Variants of a Minibinder Against UPF0251 Protein KKB31_06295

The target is UPF0251 protein KKB31_06295, and the binder is a minibinder of 86 residues.

Target sequence: MPRPCIRRRIRGNPSSHYFKPAGIPKRKLEESLLSEDEFEAIRLIDYENLPQEKAASRMQISQPTLSRILKSARNKLAEAIIKGKVIKIEKSN

Starting binder sequence: SYSEAELLRMVDAIIDRIAPYISPRTARNSRRRLRRAVRRGNKRAIEIIEASYRLIRAREEEPEEEEEKYFMIFIAAALAGVLDNQ

Predicted structure:
């Protein structure tokens, strides 16, 4: 039997809007774009807690390349949090 | 505008909130390093602590599990970036 599935509403587009100051229209906020690779690096390193070597292997890139991507992603997130920017995540398609 | 004691409580609140989404080792290390940065008056660390605390408090009434996971991960990543730039 199919089970009814009611998706929960999430403020904004969940794939595009993770940080937005309350009460300010999106069109008036500066945006920071997190690339697909930057998002994946954060996911593997900061969520999955993989060693950088293993994360780089899974992403099929060199460890120095992963380190640069990770540093860029983390700096973008810190800037967005401090300055109240919207974080958008690039789609792979 | 915040006392040292208030900032240290904010660090603990931030770490307690993100801890379910990161490793225990990362949580312990981040707490220790952030508390030290507060006691030393590190301006960049204090900025990210205050901003992160405001975001976490604003979301207390919206417990959407998938968005909550990535929101907390992004806070953890931002903290790590600020600490690693020390």
């Amino acid at each position: 039997m199919p089970r009814p599935c009611i998706r929960r509403r999430i403020r904004g587009n969940p794939s595009s809007h993770y940080f937005k100051p309350a009460g300010i229209p999106k069109r008036k906020l500066e945006e920071s774009l997190l690339s697909e690779d930057e998002f994946e690096a954060i996911r593997l390193i900061d969520y999955e807690n993989l060693p950088q070597e293993k994360a780089a292997s899974r992403m099929q890139i060199s460890q120095p390349t992963l380190s640069r991507i990770l540093k860029s992603a983390r700096n973008k997130l810190a800037e967005a949090i401090i300055k109240g920017k919207v974080i958008k995540i690039e789609k792979s398609n | 505008s915040y006392s040292e004691a208030e900032l240290l409580r904010m660090v603990d609140a931030i770490i307690d909130r993100i801890a379910p989404y990161i490793s225990p080792r990362t949580a312990r290390n981040s707490r220790r390093r952030l508390r030290r940065a507060v006691r030393r008056g590190n301006k960049r660390a204090i900025e990210i602590i205050e901003a992160s605390y405001r975001l976490i408090r604003a979301r207390e009434e919206e417990p959407e599990e998938e968005e909550e996971k990535y929101f907390m991960i992004f806070i953890a990543a931002a903290l790590a970036g600020v600490l690693d730039n020390q």

Both the structures and the outcomes described here were computed, by modelling each complex and judging its interface; nothing was measured in a laboratory.

1. The first mutant carried the substitution Ser52His, made in the starting design, which served as the current lead. Ser52 sat on the binder's third helix and made only marginal contact with the target's Ile81. Introducing Ser52His gave a large predicted decline in binding, so the starting design remained the lead. The model could not settle on a position for the histidine. A likely reason is that a larger, polar ring suited this spot beside a greasy isoleucine poorly.

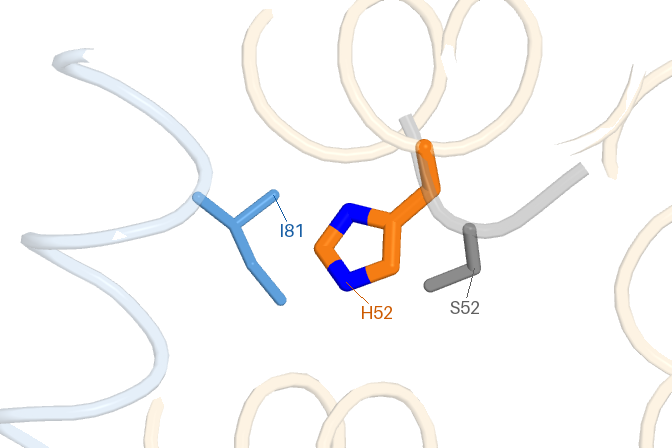
Close-up of Ser52His, with the old side chain in gray, the new one in orange and the target's Ile81 in blue. Throughout, dashed lines are the polar contacts of just the one model drawn; only those that persist from model to model count as bonds in the text.

2. The second mutant carried Ile48Leu. Ile48, also on the third helix, packed against the target's Ala78, Ile81 and Ile82. The substitution seemed to enhance predicted affinity, and Leu48 was carried forward into a new lead. Leucine touched the same three residues as isoleucine had. The two side chains are equally greasy and differ only in where they branch, so a slightly better fit is possible, but the contacts themselves do not explain the gain.

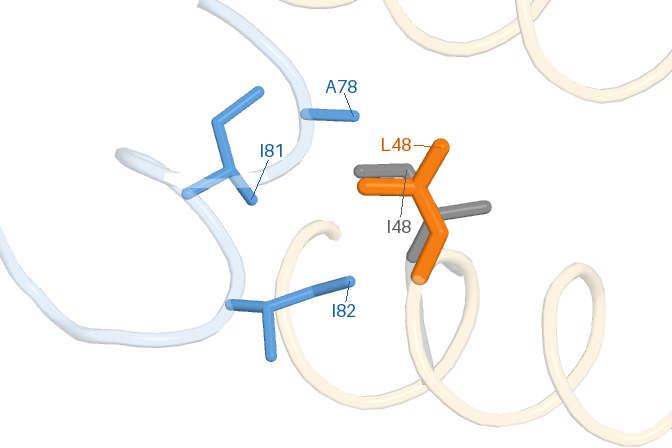
Close-up of Ile48Leu, with the target's Ala78, Ile81 and Ile82.

3. Two substitutions came together here: Arg39Lys on the second helix and Glu68Gly in the loop before the fourth helix. Neither original residue held a steady contact with the target. Scored as a pair, they received a beneficial verdict, a predicted improvement, and both were carried forward. Lys39 and Gly68 did not touch the target either, and the binder's Leu55 lost its packing on the target's Phe19. The contacts therefore leave the gain unexplained, and this mutant could not say which substitution mattered.

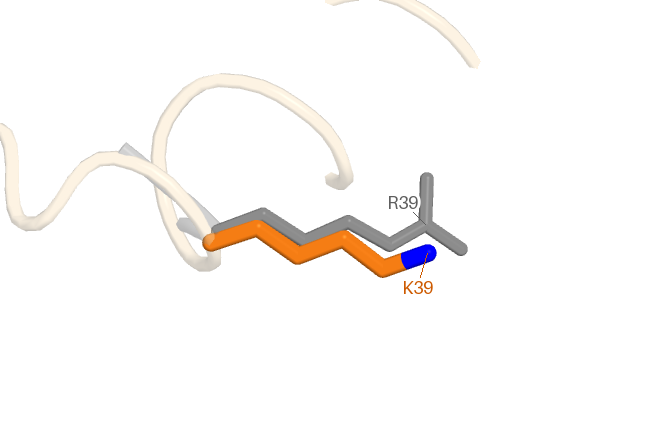
Close-up of Arg39Lys, where no target residue lies close enough to be drawn.

4. This mutant paired Ser52Trp with Tyr70Asp. Ser52 still made its marginal contact with the target's Ile81, while Tyr70, in the loop leading into the fourth helix, packed on the target's Phe39. Taken together, the two substitutions may well bind the target far less tightly than the current lead, according to the prediction, and neither was kept. Neither new side chain could be placed with confidence. Replacing an aromatic ring with a small charged group probably cost the packing on Phe39, but the share owed to each substitution is unknown.

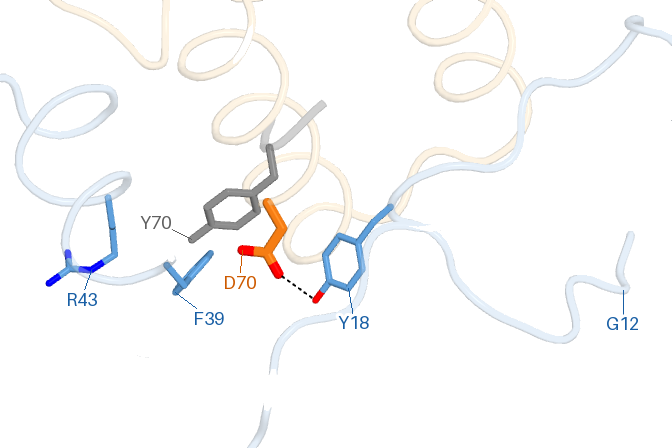
Close-up of Tyr70Asp, with the target's Gly12, Tyr18, Phe39 and Arg43.

5. Here Glu47Gln, on the third helix, was joined by Glu67Gln, in the loop. Glu47 packed on the target's Ile82, and Glu67 only grazed its Tyr18. The pair left predicted binding essentially unchanged, and the lead stayed as it was. Gln47 kept the contact with Ile82. The side chain of Gln67 hydrogen-bonded to the backbone of Tyr18 and packed on Phe19. Elsewhere, the binder's Ala58 and Phe71 gained contacts with the target's Ala22 and Pro21, while its Phe74 lost Ile42. These gains and losses may roughly have cancelled.

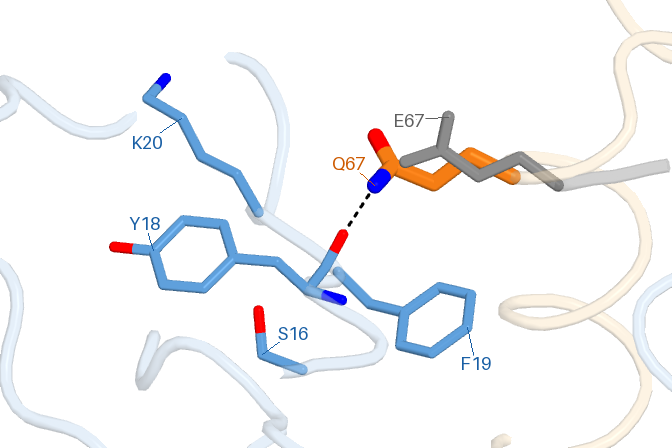
Close-up of Glu67Gln, with the target's Ser16, Tyr18, Phe19 and Lys20.

6. This mutant combined Leu48Phe with Ala78Ser. Leu48 packed on the target's Ala78, Ile81 and Ile82; the binder's own Ala78, on the fourth helix, packed on the target's Leu77 and Ala78. Introducing both brought a large predicted decline in binding, and the lead was retained. Phe48 no longer packed on the target's Ala78. Ser78 kept its packing and added a side-chain hydrogen bond to the backbone of Leu77 and Ala78, but the salt bridge between the binder's Asp84 and the target's Arg74 disappeared. That lost charge pairing may have contributed, though the two substitutions cannot be separated.

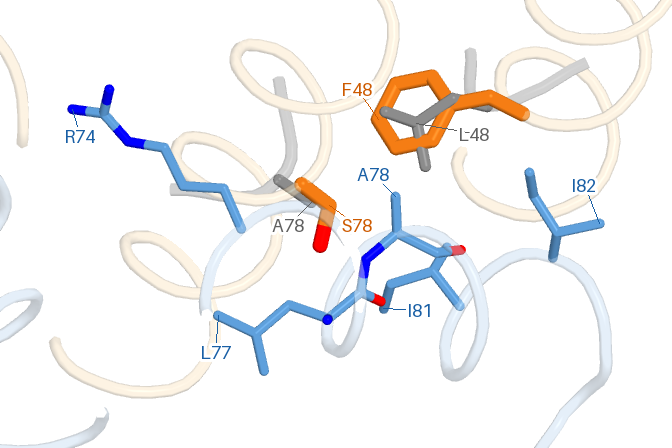
Close-up of Leu48Phe and Ala78Ser, with the target's Arg74, Leu77, Ala78, Ile81 and Ile82.

7. The substitution was Ala78Val, alone, at the helix position where alanine packed on the target's Leu77 and Ala78. It seemed to diminish affinity severely in the prediction, and alanine was kept. Val78 held both old contacts and added Ile81, while the binder's Leu48 lost its own packing on Ile81. The bulkier side chain perhaps crowded a tight spot, taking over a contact that a neighbor already supplied.

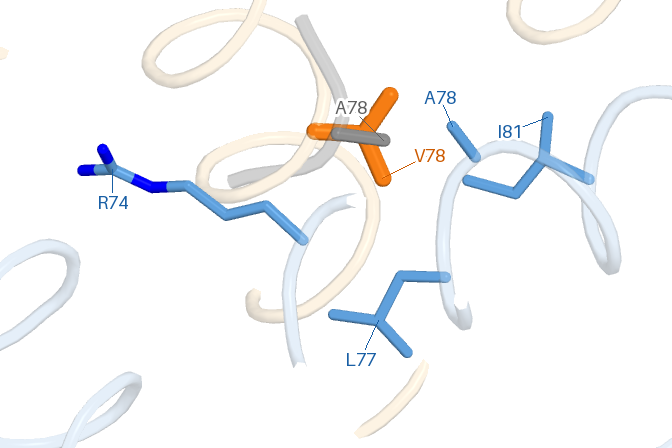
Close-up of Ala78Val, with the target's Arg74, Leu77, Ala78 and Ile81.

8. Tyr70Phe removed a single hydroxyl group from the loop tyrosine that packed on the target's Phe39. Scored on its own, this mutant drew a verdict of inconsequential: predicted binding was about the same, and Tyr70 stayed in the lead. Phe70 still packed on Phe39 and also reached Arg43 and Tyr47. The aromatic ring, which both residues share, probably supplied most of what mattered here.

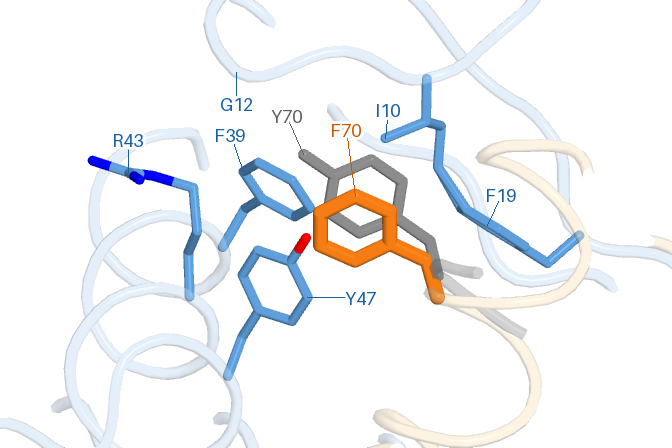
Close-up of Tyr70Phe, with the target's Ile10, Gly12, Phe19, Phe39, Arg43 and Tyr47.

9. Ala78Glu put a longer, negatively charged side chain where the binder's alanine packed on the target's Leu77 and Ala78. Taken alone, this mutant may well bind the target far less tightly than the current lead, the prediction suggested, and it was dropped. The glutamate had no confidently modelled position. Its size and charge were both probably ill-suited to a small space lined by greasy residues.

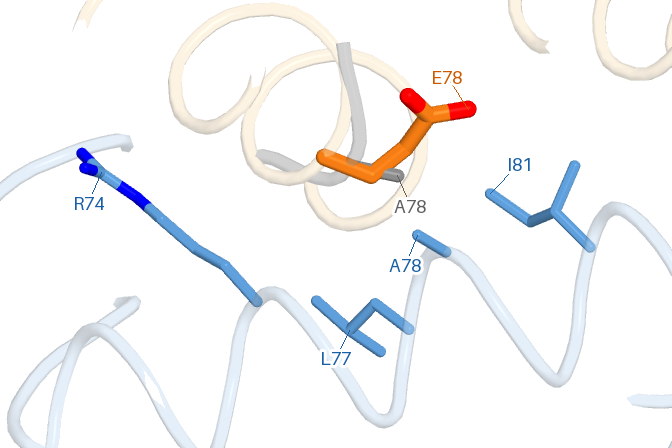
Close-up of Ala78Glu, with the target's Arg74, Leu77, Ala78 and Ile81.

10. Ala58Val changed a residue on the third helix that made only a slight contact with the target's Ala22. The substitution left predicted binding to the target unchanged, and the lead kept its alanine. Val58 touched Ala22 just as lightly as before. With so little contact on either side of the change, a small increase in greasy bulk probably had little to act on.

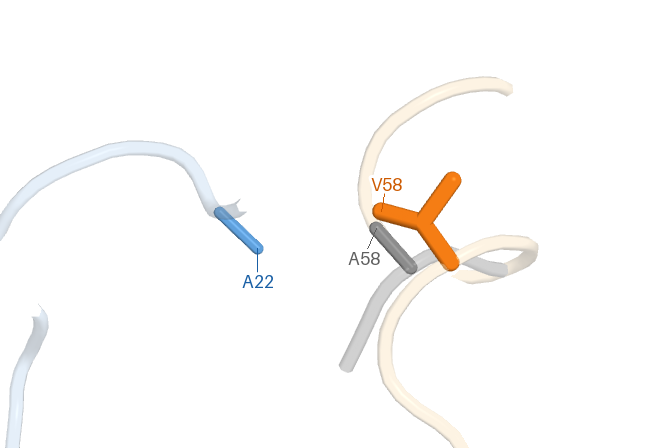
Close-up of Ala58Val, with the target's Ala22.

11. Ala77Leu enlarged a side chain on the fourth helix, where the binder's alanine packed on the target's Ile42 and Asp46. Introducing it led to a large predicted decline in binding, so Ala77 was retained. The new leucine kept both contacts and added one with the target's own Leu77. An extra greasy contact did not help, perhaps because the larger side chain strained a closely packed region.

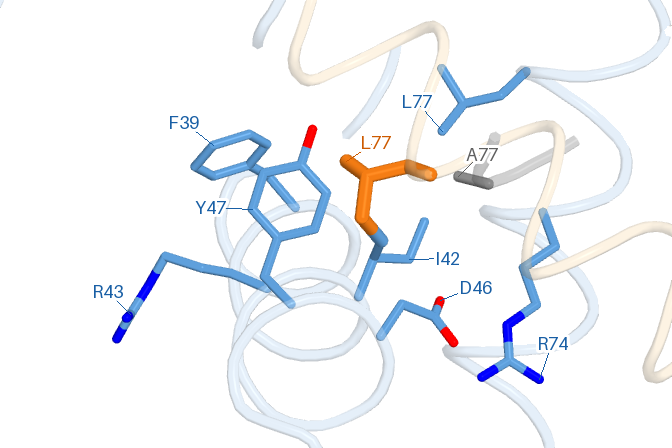
Close-up of Ala77Leu, with the target's Phe39, Ile42, Arg43, Asp46, Tyr47, Arg74 and Leu77.

12. Ala77Gln tested the same position with a polar side chain, again replacing an alanine that packed on the target's Ile42 and Asp46. It seemed to diminish predicted affinity by a large margin, and the lead did not change. Gln77 kept the old packing, added Arg74, and hydrogen-bonded to both Asp46 and Arg74; the binder's Tyr70 also gained packing on Tyr47. Since a greasy and a polar replacement both fared badly, size is the likelier common problem.

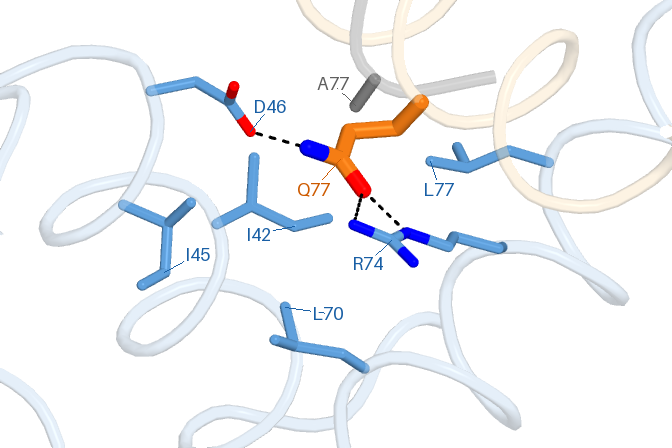
Close-up of Ala77Gln, with the target's Ile42, Ile45, Asp46, Leu70, Arg74 and Leu77.

13. Two substitutions on the fourth helix came together, Ile73Val and Ile75Leu. Ile73 packed on the target's Tyr47, and Ile75 on its Ile81. Scored as a pair, they were judged detrimental, a plain predicted loss, and both were left out of the lead. Val73 packed on Asp46 as well as Tyr47, and Leu75 kept Ile81, but the binder's Ala51 lost its contact with Ile82. That loss may have played a part; which substitution was responsible remained open.

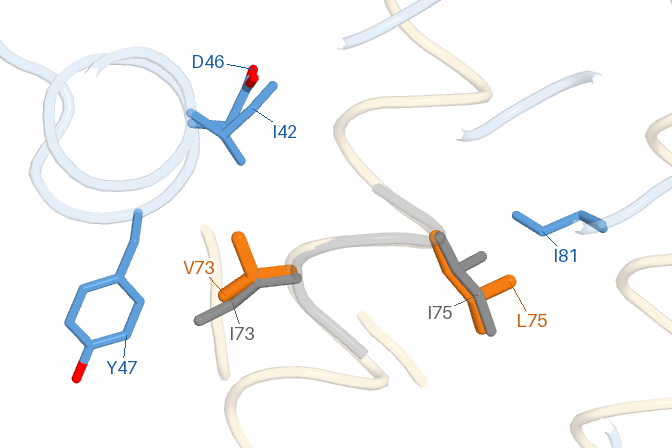
Close-up of Ile73Val and Ile75Leu, with the target's Ile42, Asp46, Tyr47 and Ile81.

14. Ala78Ile returned to the binder alanine that packed on the target's Leu77 and Ala78. Taken alone, this mutant may well bind the target far less tightly than the current lead, by the prediction, and alanine stayed. Ile78 held both contacts and added Ile81, much as valine had. Greasiness was evidently not enough, and excess bulk again seems the likeliest fault.

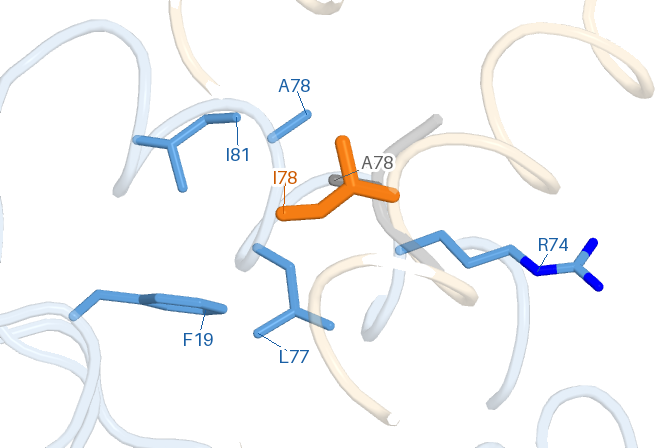
Close-up of Ala78Ile, with the target's Phe19, Arg74, Leu77, Ala78 and Ile81.

15. Ile22His, in a loop, was paired with Asp84Glu, on the fourth helix. Ile22 only brushed the target's Asp46, whereas Asp84 formed a salt bridge with its Arg74. The pair left predicted binding unchanged, and neither was carried forward. The His22 side chain hydrogen-bonded to the backbone of Asp46, Glu84 preserved the salt bridge, and the binder's Tyr21 gained packing on Tyr47. Glutamate carries the same negative charge as aspartate, which probably explains why that pairing survived.

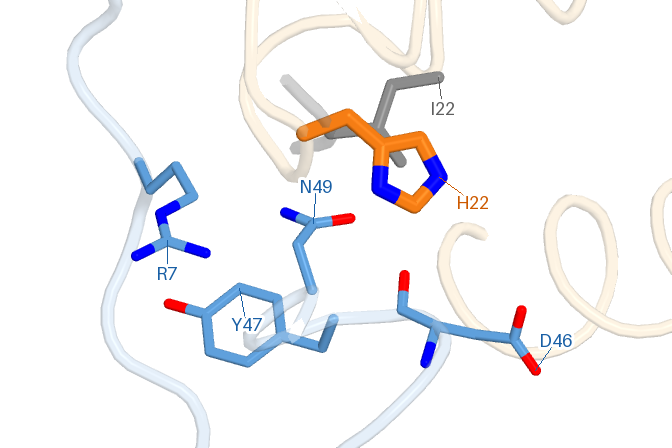
Close-up of Ile22His, with the target's Arg7, Asp46, Tyr47 and Asn49.

16. Gly81Tyr placed a large aromatic side chain near the end of the fourth helix, where glycine barely met the target's Arg74. Introducing it produced a large predicted decline in binding, and the glycine was kept. Tyr81 packed on Lys71, Arg74 and Asn75 and hydrogen-bonded to Asn75, yet the binder's Leu48 lost its packing on the target's Ala78. The added bulk may have disturbed the better-buried contacts nearby.

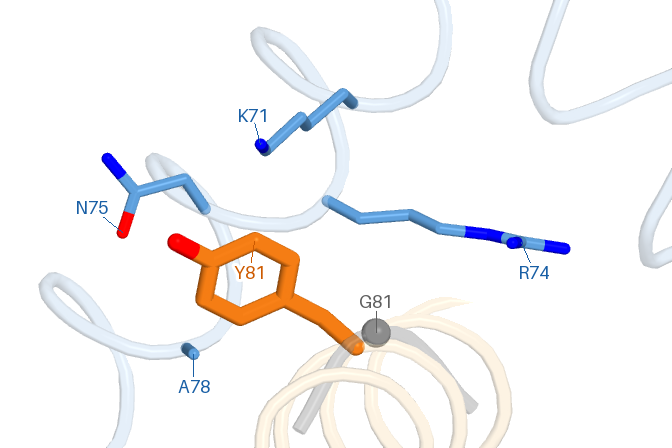
Close-up of Gly81Tyr, with the target's Lys71, Arg74, Asn75 and Ala78.

17. Lys39Arg restored the starting residue at position 39 on the second helix, where lysine held no steady contact with the target. The substitution seemed to leave predicted affinity intact, and Lys39 remained in the lead. Arg39 did not touch the target either, although the binder's Arg59 gained packing on Ala22. Both side chains are long and positively charged, so the similarity is unsurprising. It also hints that Glu68Gly mattered more in the earlier pair, without proving it.

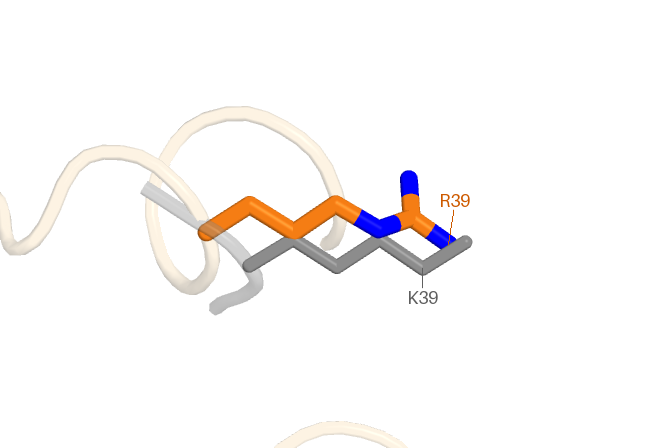
Close-up of Lys39Arg, where no target residue lies close enough to be drawn.

18. Ile73Thr changed the residue on the fourth helix that packed on the target's Tyr47. Scored alone, it was judged beneficial, a predicted improvement, and Thr73 entered the lead. Thr73 packed on both Asp46 and Tyr47. The binder's Leu55 exchanged Pro21 for Phe19, and Tyr70 gained Tyr18 and Arg43, while Phe74 lost Ile87. Threonine is smaller and more polar than isoleucine, which may suit a spot beside a charged aspartate.

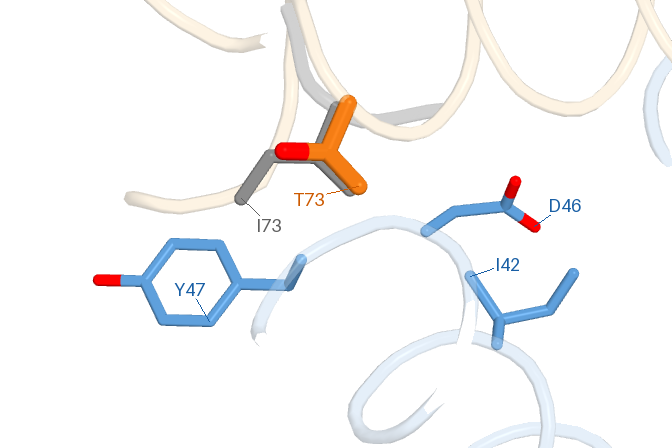
Close-up of Ile73Thr, with the target's Ile42, Asp46 and Tyr47.

The best design overall was this last mutant, which carried Arg39Lys, Ile48Leu, Glu68Gly and Ile73Thr. It was predicted to bind far better than the starting design, with a confidently modelled interface.

Final binder sequence: SYSEAELLRMVDAIIDRIAPYISPRTARNSRRRLRRAVKRGNKRAIELIEASYRLIRAREEEPEEEEGKYFMTFIAAALAGVLDNQ

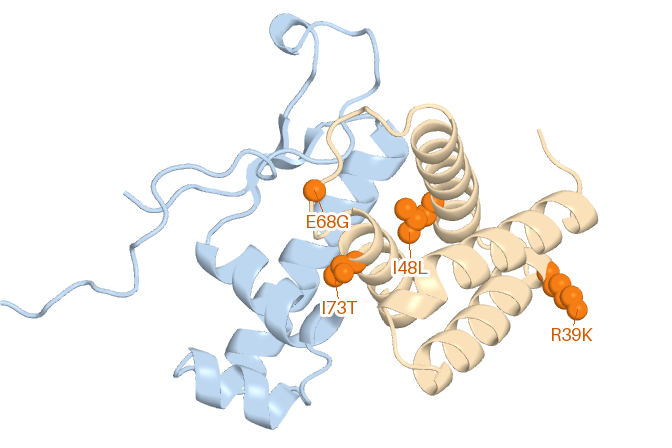
The whole final complex, with the target in pale blue, the binder in pale orange and the side chains that differ from the start as orange spheres.

What this target wants, as far as the predictions show, is a greasy core with small side chains at its tightest points. In the final model, the binder's Leu48, Ala51 and Leu55 packed along the target's Ile81, with Leu48 also reaching Ala78 and Ile82, and Leu55 reaching Phe19. Phe74 sat among Tyr18, Phe19, Phe39, Ile42, Leu77 and Ile89. Ala51, Leu55 and Phe74 were never varied, so their importance is inferred from contacts alone. At position 48 the predictions favored leucine over isoleucine; phenylalanine appeared only in a failing pair.

Positions 77 and 78 favored alanine. Larger replacements at 77, greasy or polar, were predicted to be much worse, as were valine, isoleucine and glutamate at 78. Serine at 78 was tried only alongside Phe48, so its own effect is unknown. Glycine was favored over tyrosine at 81. At each of these places new contacts failed to rescue binding, a caution against filling space merely because a neighbor is within reach.

Position 70 favored an aromatic side chain against Phe39, with tyrosine and phenylalanine about equal; aspartate looked poor, though only in combination. Position 73, beside Asp46 and Tyr47, favored threonine over isoleucine, while valine's effect stayed tangled with that of Leu75. Position 84 called for an acid to pair with Arg74, and either acid appeared to serve. Position 52 was best left as serine: histidine was predicted to be much worse, and tryptophan fared no better in its pair. Positions 39 and 58, at the margins, tolerated the modest changes tried, so they offer freedom but little predicted gain.